Designing a minibinder for a Caudoviricetes head-to-tail stopper

The surface covered by the binder was a group of beta strands and their flanking loops on the head-to-tail stopper of Caudoviricetes, the tailed phages. The binder was a 72-residue miniprotein. All structures and binding outcomes described here were computed, and none was measured.

Target sequence: MPNFDPVTYPPALDNTSYRVVSAQSLSALDLSRIITFDVRLDSSPVHARLTGELREVAHDLRETTIWIGAHDRDDAGEKSEWRVDYTHEIAVWDER

Starting binder sequence: MKYYRVTYYIWDKKLPPEKRTPENAIEIIKMRVPHEDFDIVQKVAKRILKDYPDSDVRINLDLIEESDNENQ

Folding the sequences together gives this model.
Amino acid sequence: MPNFDPVTYPPALDNTSYRVVSAQSLSALDLSRIITFDVRLDSSPVHARLTGELREVAHDLRETTIWIGAHDRDDAGEKSEWRVDYTHEIAVWDER
Amino acid sequence: MKYYRVTYYIWDKKLPPEKRTPENAIEIIKMRVPHEDFDIVQKVAKRILKDYPDSDVRINLDLIEESDNENQ
Repeated sequence: MPNFDPVTYPPALDNTSYRVVSAQSLSALDLSRIITFDVRLDSSPVHARLTGELREVAHDLRETTIWIGAHDRDDAGEKSEWRVDYTHEIAVWDER
Repeated sequence: MKYYRVTYYIWDKKLPPEKRTPENAIEIIKMRVPHEDFDIVQKVAKRILKDYPDSDVRINLDLIEESDNENQ
């Protein structure tokens, strides 16, 4: 649902503001920030809104790959990889 | 401990998308799912769709880590 407001169900971050950017604008400067974005779970038409710490980002011609995780050192292999259109909306939170 | 804080919102499909807000949900279901058990999130979503076949189901997922010392 494209009108799913990124802050409708905010993370438990007190006094935190956010910016909505396109996925293609994510860069190394955004690493470790908390981000929120919409995804679809595979086998159903269910829309999920995912919030986590940006760990890696890579850009291809029309696609941005986002890896999110919790902020710690013991999550090798626990990053979540998500591929989105490069114009996909990403909420980037100021805290952290 | 790493877990997803998961919230399922269930709306009637006849509700216009702009009105699909938390106060208009048929039901809101909250749970914690261990990070390694992410498959549970999708399994529960499929069960909800089965129980509410004419609904729009959406999920909020927050990846959370709590210190081991927080839960003495």

Each round altered the running best, initially the starting binder, and was compared with it.

In round 1, L63->I in binder strand 3 was predicted to boost binding. The starting binder had no reliable placement on the target, whereas the variant settled with I63 against target I68, G69 and A70. Isoleucine branches close to the backbone and favors strands, which may have helped it fit there. The change was carried forward.

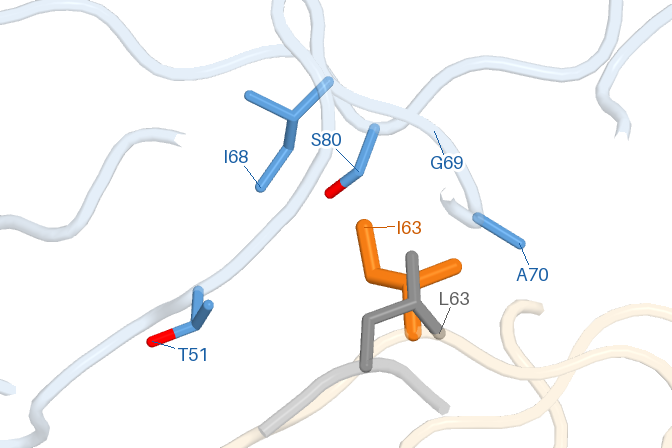
Binder L63->I is shown near target I68, G69 and A70, with the old side chain gray, the new one orange and target residues blue. Dashes in these pictures mark polar contacts in a single prediction; a bond that most other predictions lack is treated as absent in the text.

Round 2 tried V57->M in the same strand, which was predicted to be damaging and was dropped. Valine had rested against target V46, but with methionine the binder could not be placed reliably. A long, flexible side chain probably suited this spot less well than a compact one.

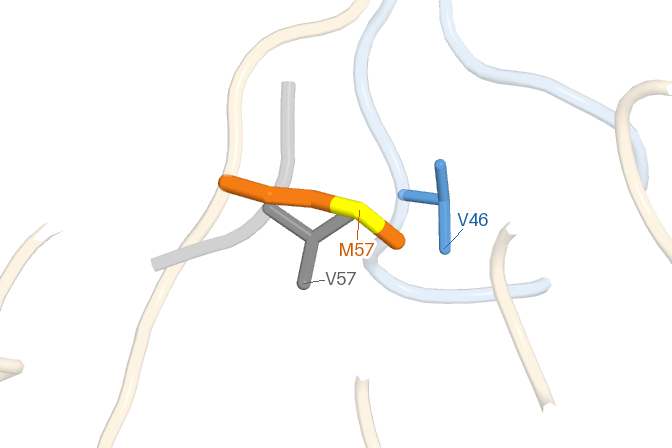
Binder V57->M is shown beside target V46.

A45->F, in binder helix 1, was predicted to diminish binding in round 3 and was discarded. Alanine had only grazed target V46, and phenylalanine left the binding arrangement uncertain. The light contact apparently did not mean there was room for a ring.

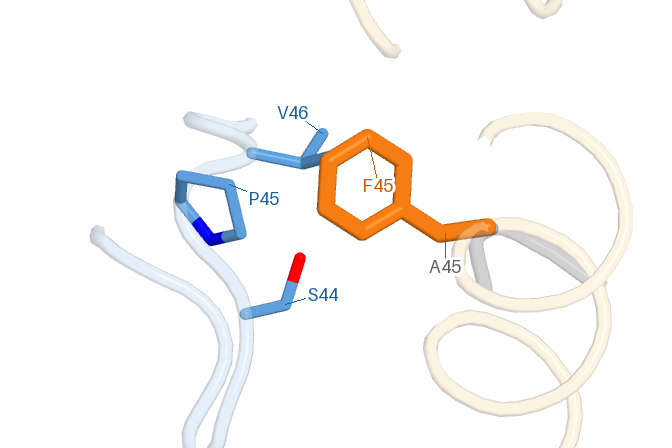
Binder A45->F is laid onto the earlier design's pose, near target S44, P45 and V46.

In round 4, F38->I in that helix was predicted to be tolerated. Phenylalanine had touched target L41 and W82, while isoleucine reached only L41. New contacts, from binder V41 to target L41 and binder I63 to target L50, may have compensated. The running best kept F38.

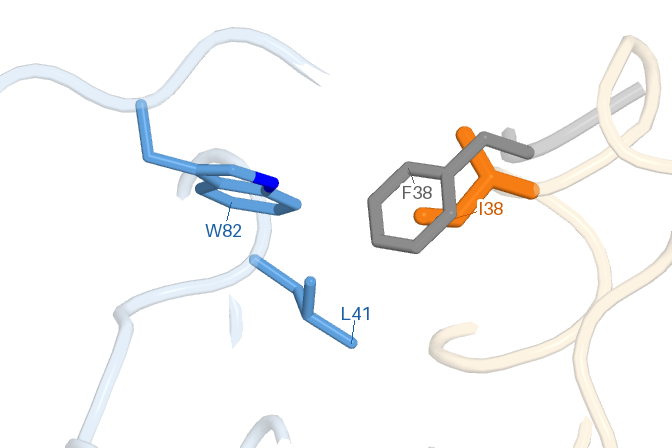
Binder F38->I appears with target L41 and W82.

Round 5 brought I59->Y to strand 3, a change predicted to be damaging. Isoleucine had lain against target V46 and A48, its backbone hydrogen-bonded to those of target H47 and R49 as in a shared beta sheet. Tyrosine gave no dependable complex, perhaps because its bulk disturbed that pairing, and was not kept.

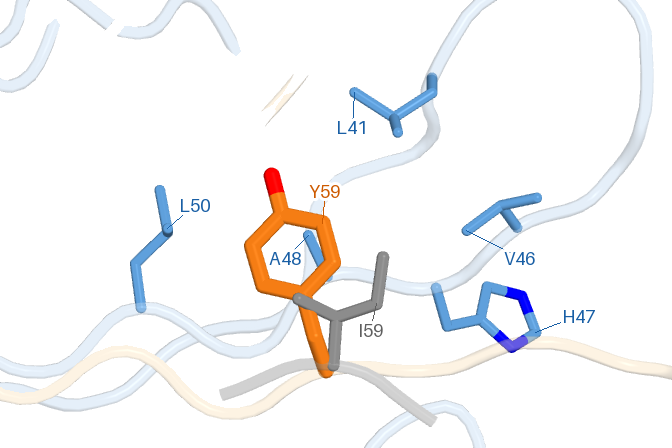
Binder I59->Y is shown among target L41, V46, H47, A48 and L50.

The loop change D68->L was predicted to be neutral in round 6. Neither side chain made lasting contact with the target, so the added hydrophobic surface apparently found no partner. The binder kept D68.

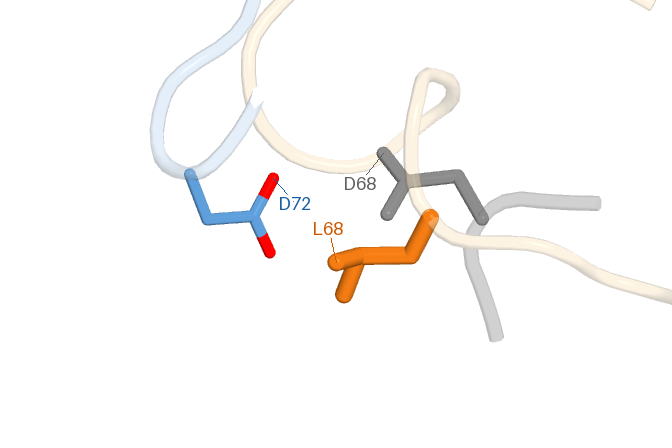
Binder D68->L is shown with target D72.

In round 7, L61->Q in strand 3 was predicted to diminish binding and was set aside. Leucine had packed against target L50 while its backbone paired with target R49 and T51. With glutamine, no clear placement emerged. A polar amide was probably a poor match for this hydrophobic contact.

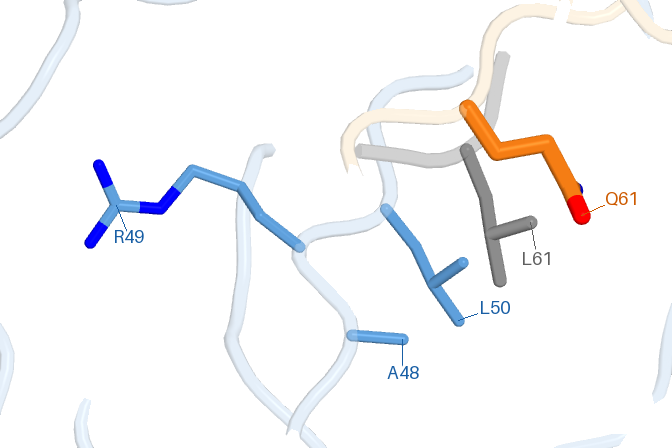
Binder L61->Q appears beside target A48, R49 and L50.

Round 8 combined Q42->L in helix 1 with D62->E in strand 3, and the pair was predicted to be tolerated. Binder Q42 had brushed target L41, D42 and S43, whereas leucine packed against target L41 and V46. Binder position 62 traded a faint contact with target T51 for a hydrogen bond to the backbone of target A12. However, binder L49 left target P45 and V46, and binder I59 lost its backbone bond to target H47. Gains and losses may have cancelled, and neither change was kept.

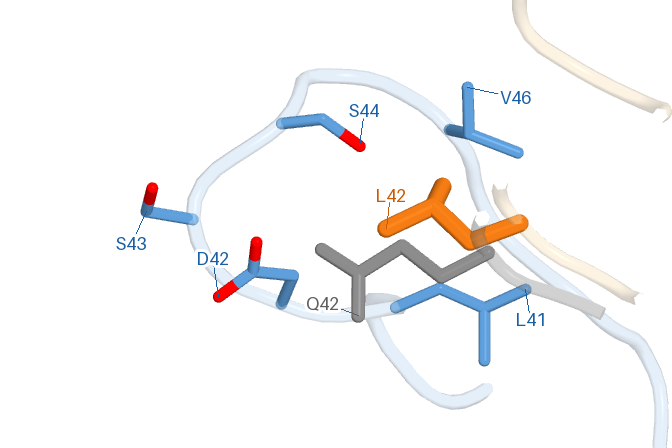
Binder Q42->L is shown near target L41, D42, S43 and V46.

V57->P in strand 3 was predicted to leave binding about the same in round 9 and was not adopted. Valine's packing against target V46 gave way to glancing contacts with target V46 and H47. Taken with the methionine result, this suggested that compactness mattered more here than close packing.

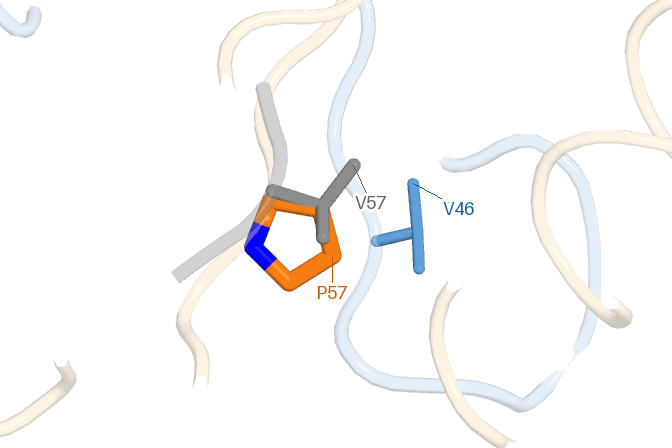
Binder V57->P is shown beside target V46.

In round 10, D62->M in strand 3 was predicted to be tolerated. Methionine lay against target T51, which aspartate had scarcely reached, but the fuller contact brought no evident benefit. The running best retained D62.

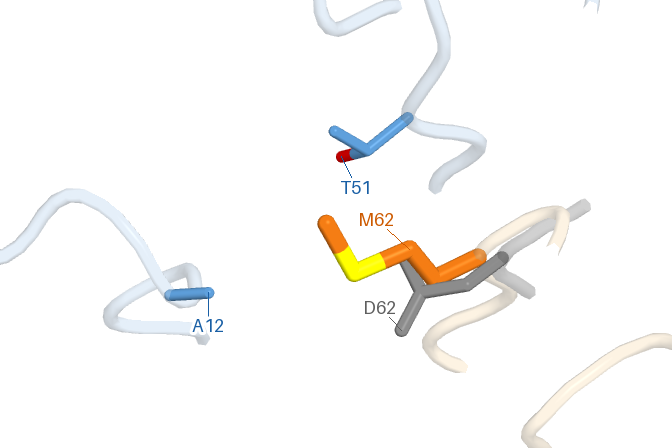
Binder D62->M appears with target A12 and T51.

Round 11 introduced H35->L in the loop before helix 1, which was predicted to boost binding greatly. Histidine had skimmed target K79 and S80, whereas leucine packed against target E78, presumably along its nonpolar portion. The binder also shifted, bringing its I59 against target L41 and its D62 against target T51. The benefit may therefore have come from better seating of the whole interface. This variant became the running best.

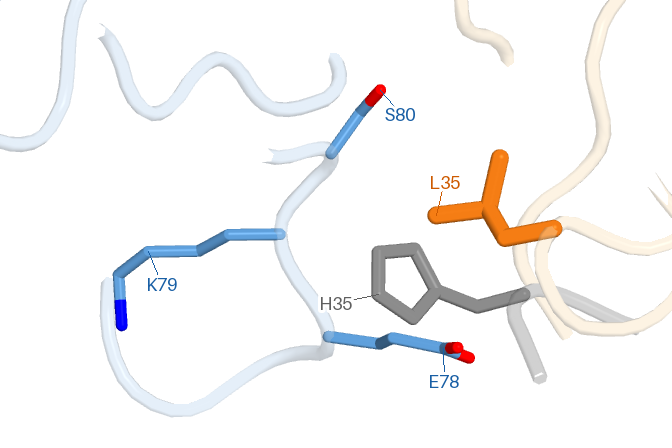
Binder H35->L is shown near target E78, K79 and S80.

In round 12, K2->S in strand 1 and Q42->E in helix 1 were together predicted to be advantageous. Lysine had touched target A70 and E78, while serine kept the E78 contact and hydrogen-bonded to it through its own backbone. Binder E42 preserved glutamine's packing against target L41 and added a hydrogen bond to the backbone of target D42, despite their like charges. Elsewhere, binder W11 met target Y9, and binder E65 exchanged proximity to the acidic target D72 for packing and a salt bridge with target R73. Both changes were carried forward, though neither could be credited alone.

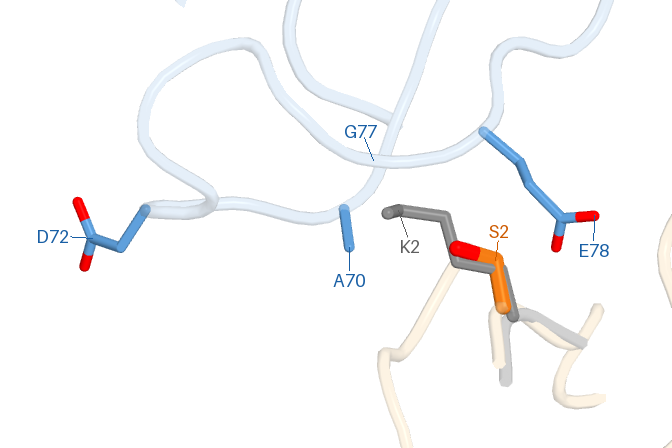
Binder K2->S appears with target A70, D72, G77 and E78.

Round 13 repeated I59->Y on the updated running best, where it was predicted to be severely damaging and was rejected. Tyrosine kept the backbone pairing and the contacts with target V46 and A48, but lost target L41. Binder E42 also lost its bond to target D42, and binder V57 left target V46. The ring may have pushed neighboring contacts apart, consistent with round 5.

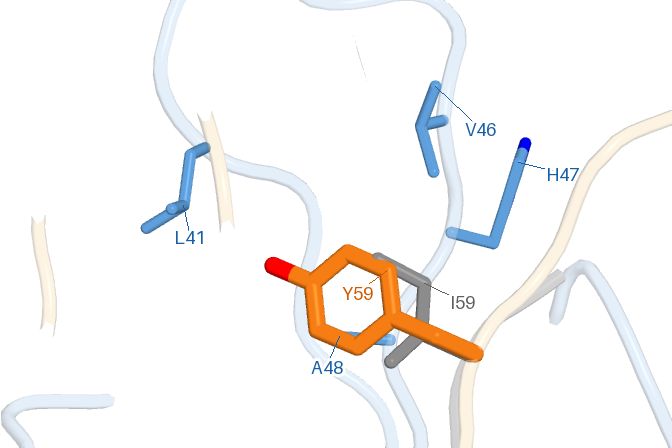
Binder I59->Y is shown among target L41, V46, H47 and A48.

Y4->F in strand 1 was predicted to be tolerated in round 14. Removing the hydroxyl cost a hydrogen bond to target S80 but preserved packing there, suggesting that the bond contributed little. Binder E36 also came near the like-charged target E78, and binder I59 lost touch with target L41. The running best kept Y4.

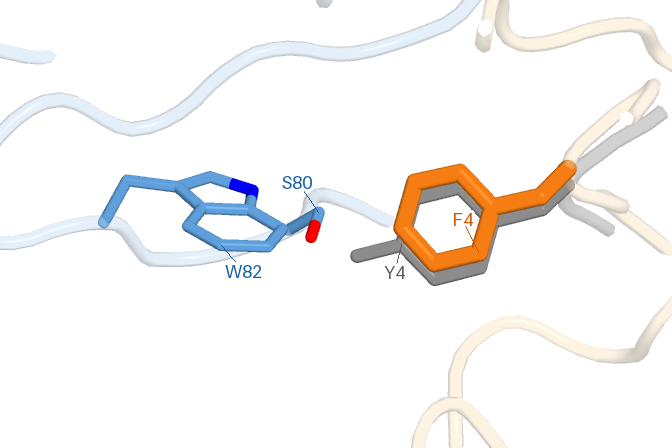
Binder Y4->F appears beside target S80 and W82.

Round 15 paired S2->K in strand 1 with I63->V in strand 3, a combination predicted to diminish binding. Like serine, lysine touched and hydrogen-bonded to target E78, and it added a salt bridge with target D75. Valine retained the contacts with target I68, G69 and A70 and gained a backbone bond to target T51. Binder Y4 reached target L50, while binder I59 lost target L41. These contacts did not readily explain the decline, and neither change could be blamed alone. Both were dropped.

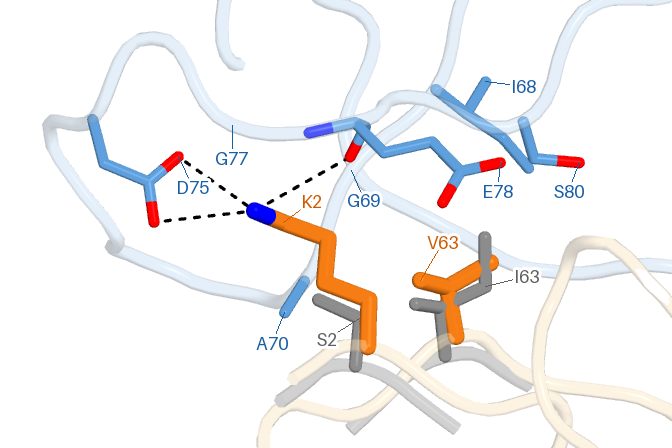
Binder I63->V and S2->K are shown with target I68, G69, A70, D75 and E78.

In round 16, the loop change T21->H was predicted to be neutral and was not retained. Threonine had made no persistent contact, and histidine only brushed target V7. Binder I59 again lost target L41, so that loss alone probably did not account for the earlier declines.

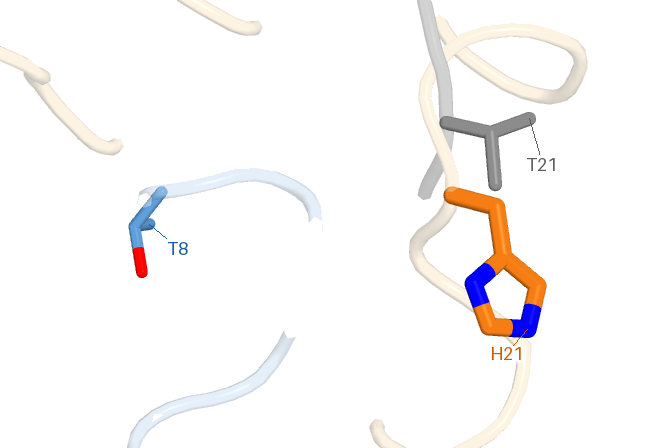
Binder T21->H is shown with target T8.

The overall best design came from round 12. It carried K2->S, H35->L, Q42->E and L63->I, had a confidently modelled interface, and was predicted to bind far better than the start.

Final binder sequence: MSYYRVTYYIWDKKLPPEKRTPENAIEIIKMRVPLEDFDIVEKVAKRILKDYPDSDVRINLDIIEESDNENQ

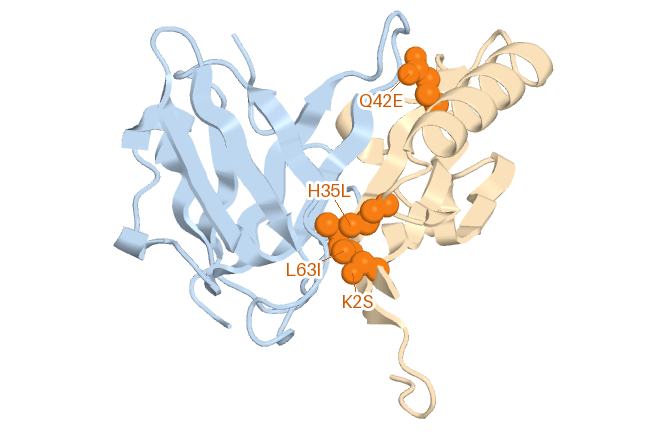
The whole final complex is shown with the target pale blue, the binder pale orange and side chains that differ from the start as orange spheres.

The predictions favored a binder strand paired with the backbone of target H47, R49 and T51 and carrying medium-sized aliphatic side chains. Binder I59 covered target V46 and A48, binder L61 met target L50, and binder I63 lay against target I68 to A70. Leucine at binder position 35, beside target E78 and K79, gave the largest predicted gain, and binder S2 and E42 were favored as a pair. Binder F38 and L49 added hydrophobic cover around target L41, P45, V46 and W82. Salt bridges joined binder R58 to target D5 and binder E65 to target R73, although neither was tested by substitution.

The predictions argued against aromatic bulk at binder positions 45 and 59, a long side chain at 57 and a polar one at 61, and offered no gain from the loop changes at 21 and 68. They favored compact binder residues around target V46 and closely fitting hydrophobic ones along the paired strand.